Scientist: The target is inosine-5'-monophosphate dehydrogenase, possibly just one domain of it, and the binder is an antibody Fv.

Target: MARRIADVMTRRVVYLPADTPLDEAAQAMRDQGIGDVVVTQGPAVSGIVTDRDIVVRAVAEGLAPAKTTLGAIATRELIMIEESATVEEAVQAMRSRAVRRLVVCDAERNAVGLLSLSDIALLPLPSAA

Starting design: VH: QVQLQESGPGLVKPSETLSLTCTVSGFTDDDFFDHWVRQAPGKGLEWLGVISSKGNTKYNTPFTSRLTISVDTSKNQFSLKLSSVTAADTAVYYCARNRGTVAEHWGQGTLVTVSS VL: EIVLTQSPDFQSVTPKEKVTITCRASQSVNINLHWYQQKPDQSPKLLIKHAKTLLSGIPSRFSGSGSGTDFTLTINSLEAEDAATYYCQQVLPGTVTFGQGTKLEIK

In silico complex, binder last:
């Protein structure tokens, strides 16, 4: 029974610059089979954008994807957890911090993955039977 | 128009500390990243490290024990200190600044020679 | 650490010819790859950001392509003023590296 974040997380962290147009970001999501990207400004992380964010924050607002950037819609608060943590600890962190995803880091605090509620929902539930 | 100017001694003795200052003018954004890059004579560009406007630093791995970068936002300056220098540290040292875009601003470079 | 390997190290070229310089990353950098030009005794000058976006004022004969690990800088019709050393650079959280450089000389 795998209970570690490292066994569940999305290992591939895709970084895109904040000035990336949303249509290019969506193409990257489609072509790489991913639902979120980490947004950067030079050498620093500045936020995260999901495919849902593109729909809700741009399309629903009537914004043109080619003229709107990742930086314009990014969620800027990122909560980190170590890859050695358990899934239960990750759920508690998400609940206590009221977030639906975590940035997973290694012991040197480099981002090595992303963990979402969707990743956790795919795990087998412990059975009382 | 953004201008960067490196200043400091052009000659440093072995085992001593190389110290440079970069003065920035014409830049008004409160969020930026300040870099030091060097180039040994006839060699390629080597990134040394970066400091953010908030004081967060990252150093290239070979330099982590010898390098200190600092920033003084009130003077629009940032500095480099490289300790325990040898002849291998002889290079042109460049300062550079960027703010979340890729339109980077570079100084002219200053040659620092390590020699007794 | 992300290593950038450029090819070739040196090329002697004739004006008006097409020149291609490659940069290979040791792991994916997606589009976070930039190209610089450095003429003798000058600071590096940013030509291309994010693999393919030309900066303002850069001649249209320069172009960039690629993503992931394999990147190309192309000069479609070389001019004498393009004799310089060219560097690729990656910029990601926690890591900034340059390729070793490609020197172009006019034959």
């Amino acid at each position: 029974m795998a209970r570690r974040i490292a066994d569940v997380m999305t290992r591939r962290v895709v970084y895109l610059p904040a000035d990336t147009p949303l249509d290019e970001a969506a193409q990257a999501m489609r072509d790489q089979g991913i639902g979120d990207v980490v947004v950067t400004q030079g050498p620093a992380v500045s936020g995260i954008v999901t495919d849902r964010d593109i729909v809700v924050r741009a399309v629903a607002e009537g914004l043109a994807p080619a003229k709107t950037t990742l930086g314009a819609i990014a969620t800027r608060e990122l909560i980190m957890i170590e890859e050695s943590a358990t899934v239960e600890e990750a759920v508690q962190a998400m609940r206590s911090r009221a977030v639906r995803r975590l940035v997973v880091c290694d012991a040197e605090r480099n981002a090595v993955g992303l963990l979402s509620l969707s990743d956790i929902a795919l795990l087998p539930l412990p059975s009382a039977a | 128009q953004v201008q960067l100017q490196e200043s400091g001694p052009g000659l440093v003795k072995p085992s001593e500390t190389l110290s440079l200052t970069c003065t920035v003018s014409g830049f008004t954004d409160d969020d930026f990243f300040d870099h030091w890059v060097r180039q040994a004579p006839g060699k390629g560009l080597e990134w040394l490290g970066v400091i953010s406007s908030k004081g967060n630093t990252k150093y290239n791995t070979p330099f982590t024990s010898r390098l200190t970068i600092s920033v003084d936002t009130s003077k629009n300056q940032f500095s480099l200190k490289l300790s325990s220098v040898t002849a291998a540290d002889t290079a042109v040292y460049y300062c550079a600044r960027n703010r979340g875009t890729v339109a980077e601003h570079w100084g002219q470079g200053t040659l620092v020679t390590v020699s007794s | 650490e992300i290593v950038l390997t450029q090819s070739p190290d040196f090329q002697s070229v004739t004006p008006k010819e097409k020149v291609t310089i490659t940069c290979r990353a040791s792991q994916s950098v997606n589009i976070n790859l930039h190209w610089y030009q450095q003429k003798p005794d000058q600071s590096p000058k940013l030509l291309i950001k994010h693999a393919k976006t030309l900066l303002s004022g850069i001649p249209s004969r320069f172009s960039g392509s690629g993503s992931g690990t394999d990147f190309t800088l192309t000069i479609n019709s070389l001019e004498a003023e393009d004799a310089a050393t060219y560097y690729c650079q990656q910029v990601l959280p926690g890591t900034v590296t340059f390729g070793q450089g490609t020197k172009l000389e006019i034959k």

Where is the site?

Colleague: It centers on two target stretches of strand and loop, Val14 to Pro21 and Thr40 to Val45, with helical Glu24 and Gln32 nearby. The structures and outcomes here all come from computation, so they are plausible but unmeasured. Binder residues carry HC or LC for heavy or light chain, and unprefixed residues are the target's. Numbering is sequential along each chain.

Scientist: What happens with HC Phe33Ala, HC Asn98Gln and LC His50Arg?

Colleague: Computed binding goes up, and this variant becomes the template. In CDR-L2, LC His50 rests against Pro17. Arginine keeps that contact, reaches Thr20 and forms salt bridges with Asp19 and Glu24. HC Ala33 gives up the phenylalanine's packing on Pro43 and Ala44, HC Gln98 only grazes that loop, and LC Gly94 gains a backbone hydrogen bond with Pro43. Pairing with the acids plausibly helps, but the three mutations share the credit.

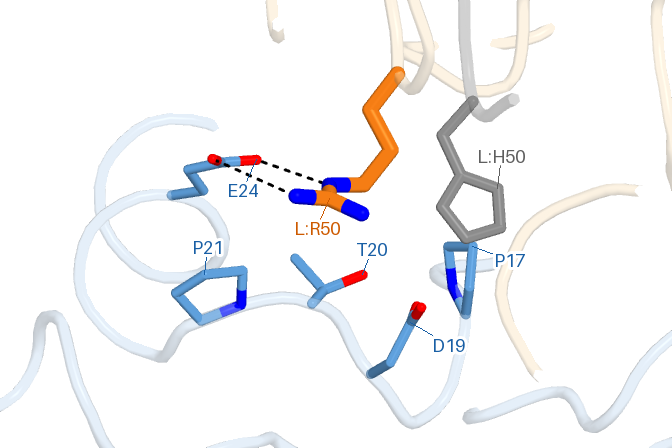
LC His50Arg near Pro17, Asp19, Thr20 and Glu24, with the old side chain gray, the new one orange and target residues blue. These views use one predicted model apiece and draw its polar contacts as dashes; the text follows the consensus of the predictions, so the two can differ.

Scientist: And HC Gly100Phe with LC Leu92His?

Colleague: That pair underperforms badly in silico. HC Phe100 makes a backbone hydrogen bond with Gly42, which the glycine only brushes, and LC His92 lies against Tyr15 as leucine does. However, LC Arg50 loses its bridge to Glu24. That loss, the added bulk or a more polar partner for Tyr15 could be responsible.

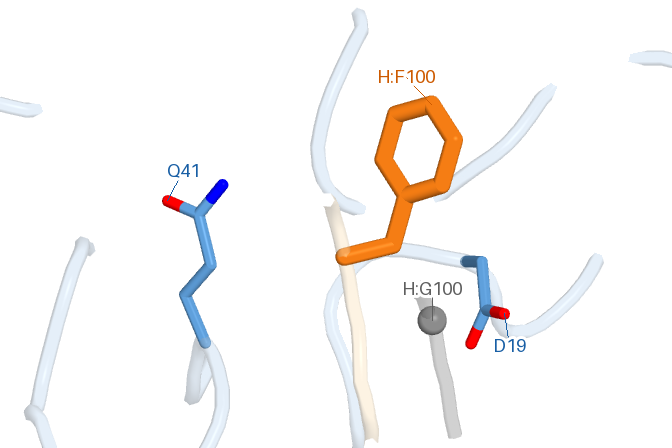
HC Gly100Phe near Asp19 and Gln41.

Scientist: What about HC Val50Ala, HC Gln98Ser and LC Arg50Asn?

Colleague: This variant is far less likely to bind, by the model. It has no reliable placement, so I can only reason from the template. Alanine offers Pro43 less surface than HC Val50 does, and short, neutral asparagine cannot reproduce the salt bridges of LC Arg50.

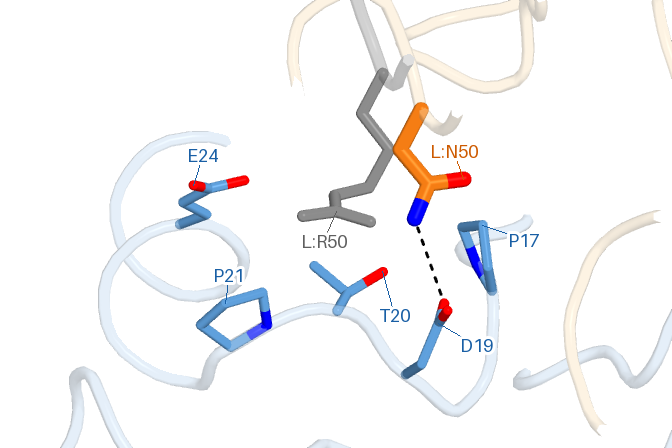
LC Arg50Asn near Pro17, Asp19, Thr20 and Glu24.

Scientist: How do HC Asp31His and LC Asn32Val fare?

Colleague: They are expected to hurt. HC residue 31 skims Gln41 either way. LC Val32 still meets Pro17 but lacks the amide that hydrogen-bonds to the Tyr15 backbone. Either mutation might carry the cost.

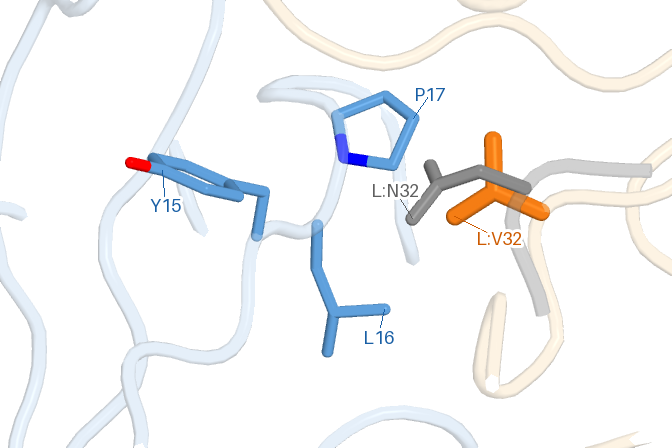
LC Asn32Val beside Tyr15, Leu16 and Pro17.

Scientist: Suppose LC Asn32Val comes with LC Pro93Val instead?

Colleague: Computed binding is about level, and the template stays. The Tyr15 hydrogen bond disappears again, and LC Val93 holds Tyr15 and Thr40 but not Val45. LC Lys49 and LC Arg50 lose their bridges to Asp19, and the arginine leaves Pro17. New contacts may compensate: HC Ser52 and HC Lys58 meet Pro43, and LC Gly94 forms a backbone hydrogen bond with Gly42.

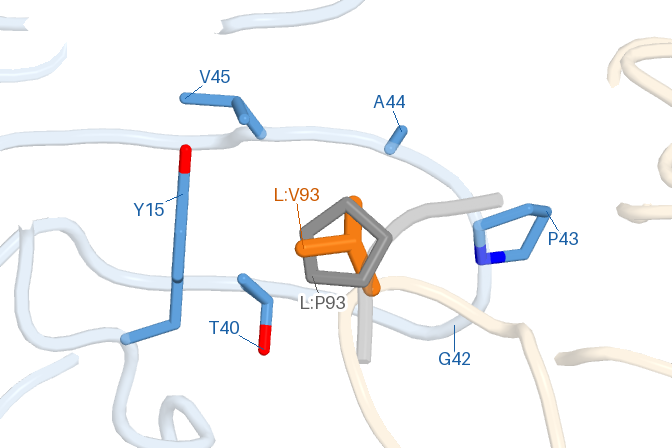
LC Pro93Val among Tyr15, Thr40, Pro43 and Val45.

Scientist: What do LC Ile31Lys and LC Arg50Gln do?

Colleague: Computed binding drops steeply, leaving no trustworthy arrangement to inspect. Lysine puts a charge where LC Ile31 packs against hydrophobic Leu16, while glutamine removes the charge facing Asp19 and Glu24. Both are plausible mismatches.

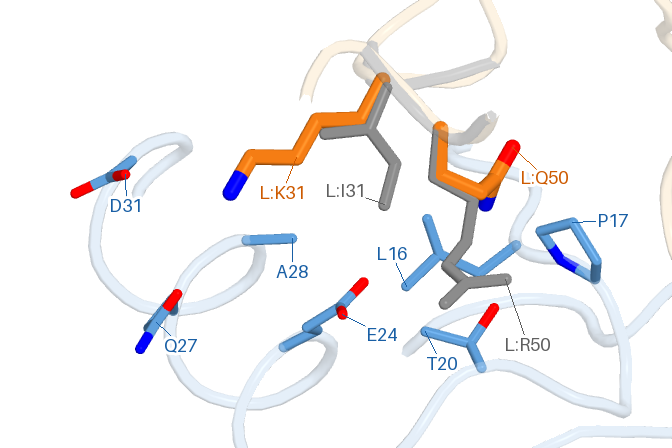
LC Arg50Gln and LC Ile31Lys laid onto the template's pose, near Leu16, Pro17, Thr20 and Glu24.

Scientist: And HC Gly100His, HC Thr101Lys and LC Asn30Phe?

Colleague: The variant is far inferior by the score, and its position on the target is uncertain. In the template, HC Thr101 sits against Pro17 and hydrogen-bonds to Asp19, HC Gly100 brushes Gly42, and LC Asn30 touches Val14. Every replacement is larger, so crowding is a possible cause.

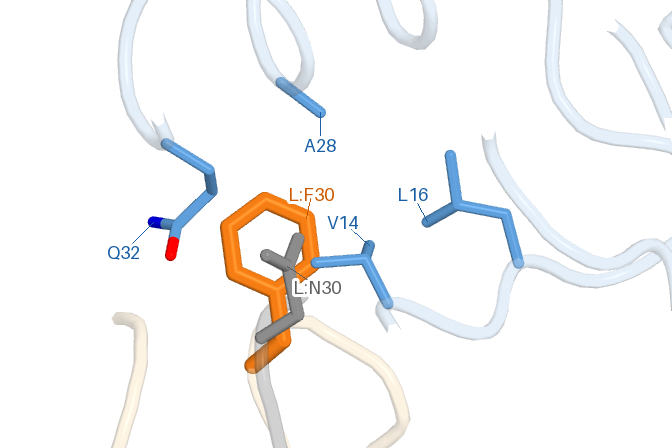
LC Asn30Phe near Val14, Leu16, Ala28 and Gln32.

Scientist: How about HC Val50Met with HC Thr101Tyr?

Colleague: It underperforms in silico. Methionine keeps valine's contact with Pro43. Tyrosine packs against Pro17 and Asp19 and gains a backbone hydrogen bond with Gly42, but threonine's hydrogen bond to Asp19 is gone. A hydroxyl close to the backbone may suit that acid better.

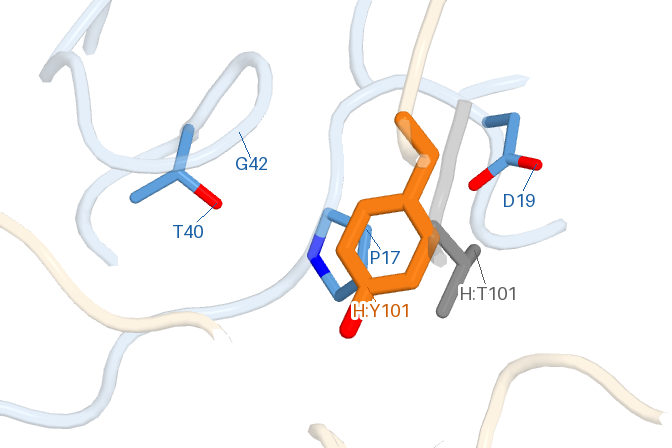
HC Thr101Tyr near Pro17, Asp19, Thr40 and Gly42.

Scientist: What comes of HC Gly100His with LC Pro93Met?

Colleague: Computed binding goes down. Histidine reaches Asp19, and methionine adds Pro43 and Ala44 to proline's contacts with Tyr15, Thr40 and Val45. Meanwhile HC Val50 leaves Pro43, LC Arg50 leaves Pro17, and LC Gly94 loses its hydrogen bond. The larger side chains seem to gain contact at their neighbors' expense.

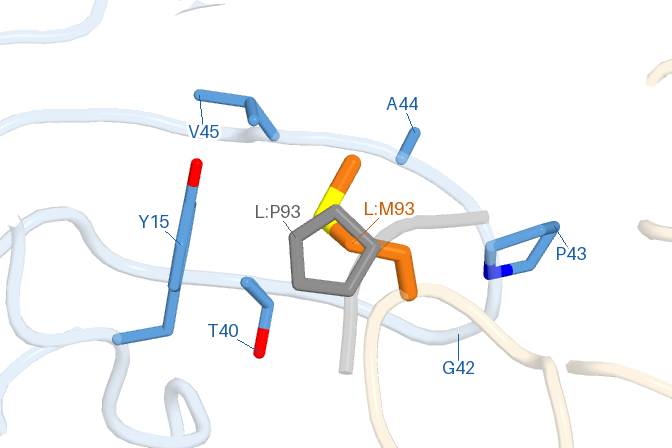
LC Pro93Met among Tyr15, Thr40, Pro43, Ala44 and Val45.

Scientist: And HC Lys58Phe with LC Asn32Ser?

Colleague: This variant outperforms the template in silico and replaces it. HC Lys58 has no lasting contact, whereas phenylalanine settles against Ala44, a reasonable nonpolar match. LC Ser32 only grazes Tyr15 and Pro17, so asparagine's hydrogen bond appears dispensable. HC Thr101 also picks up Ala18, and LC Asn30 hydrogen-bonds to target Gln32. Neither mutation can be credited alone.

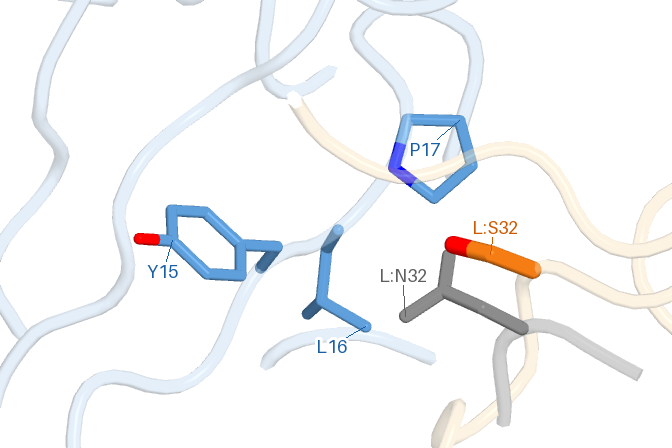
LC Asn32Ser beside Tyr15, Leu16 and Pro17.

Scientist: What about HC Asp31Lys, LC Lys52His and LC Gly94Leu?

Colleague: Together they are expected to hurt greatly, and no dependable complex emerges. In the template, HC Asp31 and LC Lys52 hardly reach Gln41 and Glu24, respectively, while LC Gly94 bonds to the Pro43 backbone. Leucine might strain that turn of CDR-L3, though the charge changes could matter too.

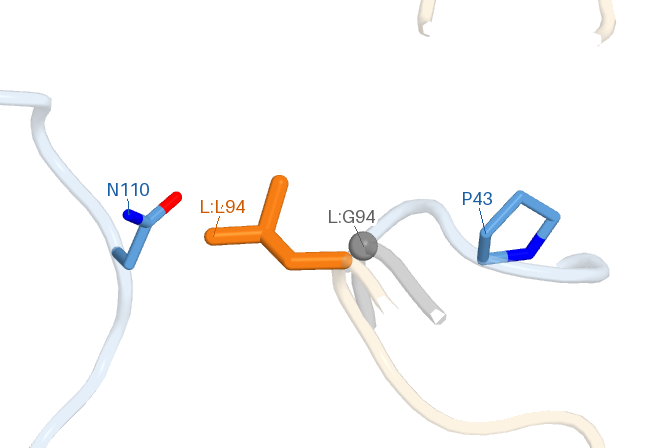
LC Gly94Leu near Pro43 and Asn110.

Scientist: How do HC His35Phe and LC Arg50Lys compare?

Colleague: By the model, they make binding much less likely. HC Phe35 retains histidine's contact with Pro43, but lysine holds none of arginine's contacts with Pro17, Asp19 and Thr20. The binder shifts: HC Asp31 and HC Ala33 engage Gln41, HC Thr101 stops packing against Ala18 and Asp19, and LC Asn30 loses target Gln32. Arginine's reach and flat guanidinium group may matter beyond charge, although HC Phe35 could also drive the shift.

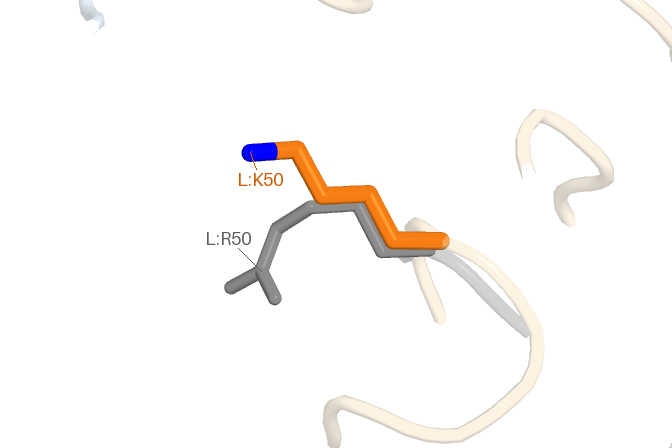
LC Arg50Lys, with the old binder laid onto the new pose and no target residue close enough to draw.

Scientist: And HC Phe32Tyr with HC Ala103Thr?

Colleague: The pair is superior by the score and joins the template. Each mutation adds a hydroxyl, but neither position steadily touches the target before or after. HC Thr101 gains packing against Gln41, which may reflect an adjustment of the loops, but the contacts don't really explain the result.

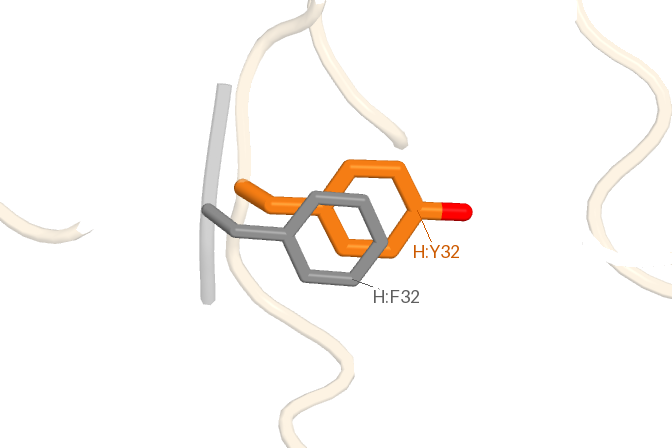
HC Phe32Tyr, with no target residue close enough to draw.

Scientist: What happens with LC Leu92Gln and LC Gly94Tyr?

Colleague: Computed binding falls. Leucine lies against the Tyr15 side of the site, whereas polar glutamine only skims Tyr15 and Pro43. LC Tyr94 keeps the backbone bond to Pro43, and LC Asn30 gains a hydrogen bond to the Tyr15 backbone. Lost nonpolar packing or the loss of glycine's flexibility may outweigh that gain.

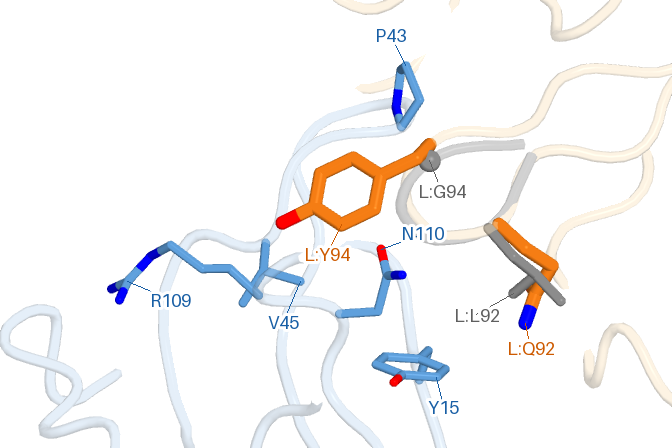
LC Gly94Tyr and LC Leu92Gln near Tyr15, Pro43, Val45 and Asn110.

Scientist: And LC Leu92Met with LC Gly94Leu?

Colleague: This variant is inferior by the score. Methionine preserves the Tyr15 contact and LC Leu94 the backbone bond, but HC Phe58 comes away from Ala44. Every variant replacing LC Gly94 fares worse, which suggests glycine suits this turn, though it never changes alone.

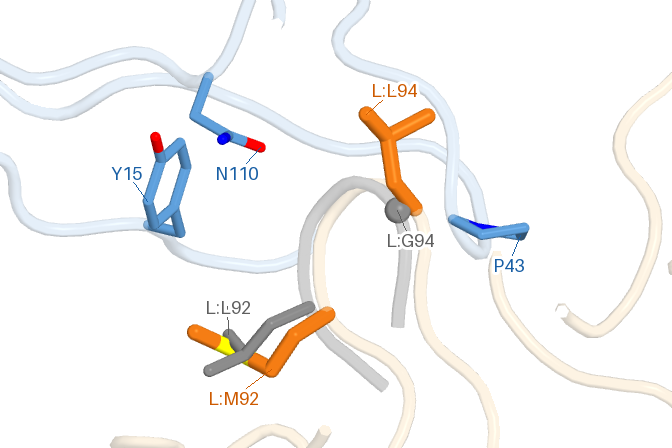
LC Leu92Met and LC Gly94Leu near Tyr15, Pro43 and Asn110.

Scientist: Which design is best overall?

Colleague: The one carrying HC Phe32Tyr, HC Phe33Ala, HC Lys58Phe, HC Asn98Gln, HC Ala103Thr, LC Asn32Ser and LC His50Arg. It far outperforms the start in silico, with moderate confidence in its predicted interface.

Final design: VH: QVQLQESGPGLVKPSETLSLTCTVSGFTDDDYADHWVRQAPGKGLEWLGVISSKGNTFYNTPFTSRLTISVDTSKNQFSLKLSSVTAADTAVYYCARQRGTVTEHWGQGTLVTVSS VL: EIVLTQSPDFQSVTPKEKVTITCRASQSVNISLHWYQQKPDQSPKLLIKRAKTLLSGIPSRFSGSGSGTDFTLTINSLEAEDAATYYCQQVLPGTVTFGQGTKLEIK

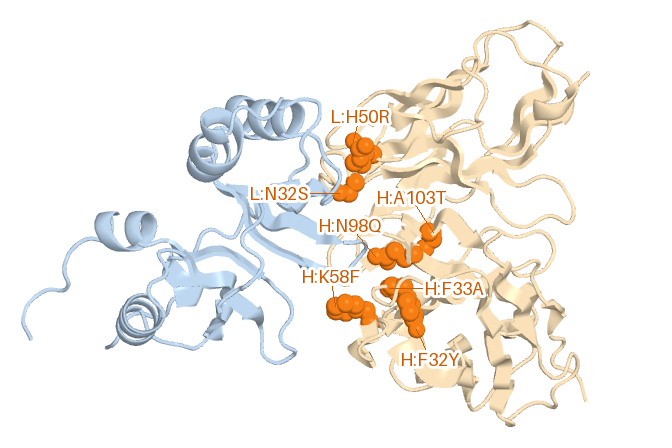
The whole final complex, with the target pale blue, the binder pale orange and side chains that differ from the start as orange spheres.

Scientist: So what does this target want from a binder?

Colleague: The predictions favor positive charge and hydrogen bonding around Asp19, supplied by LC Arg50, framework LC Lys49 and compact HC Thr101. Around that they favor nonpolar packing: LC Ile31 on Leu16 and Pro17, LC Leu92 and LC Pro93 on Tyr15, and HC Phe58 on Ala44. HC His35, LC Val91 and LC Val96 surround Pro43, while LC Gly94 and HC Gln98 hydrogen-bond to that loop's backbone and LC Asn30 to target Gln32.

They disfavor replacing LC Arg50, even with lysine, adding bulk at HC Gly100, HC Thr101 or LC Gly94, and putting polar side chains at LC Ile31 or LC Leu92. Because the mutations come in groups, each single-position preference remains an inference.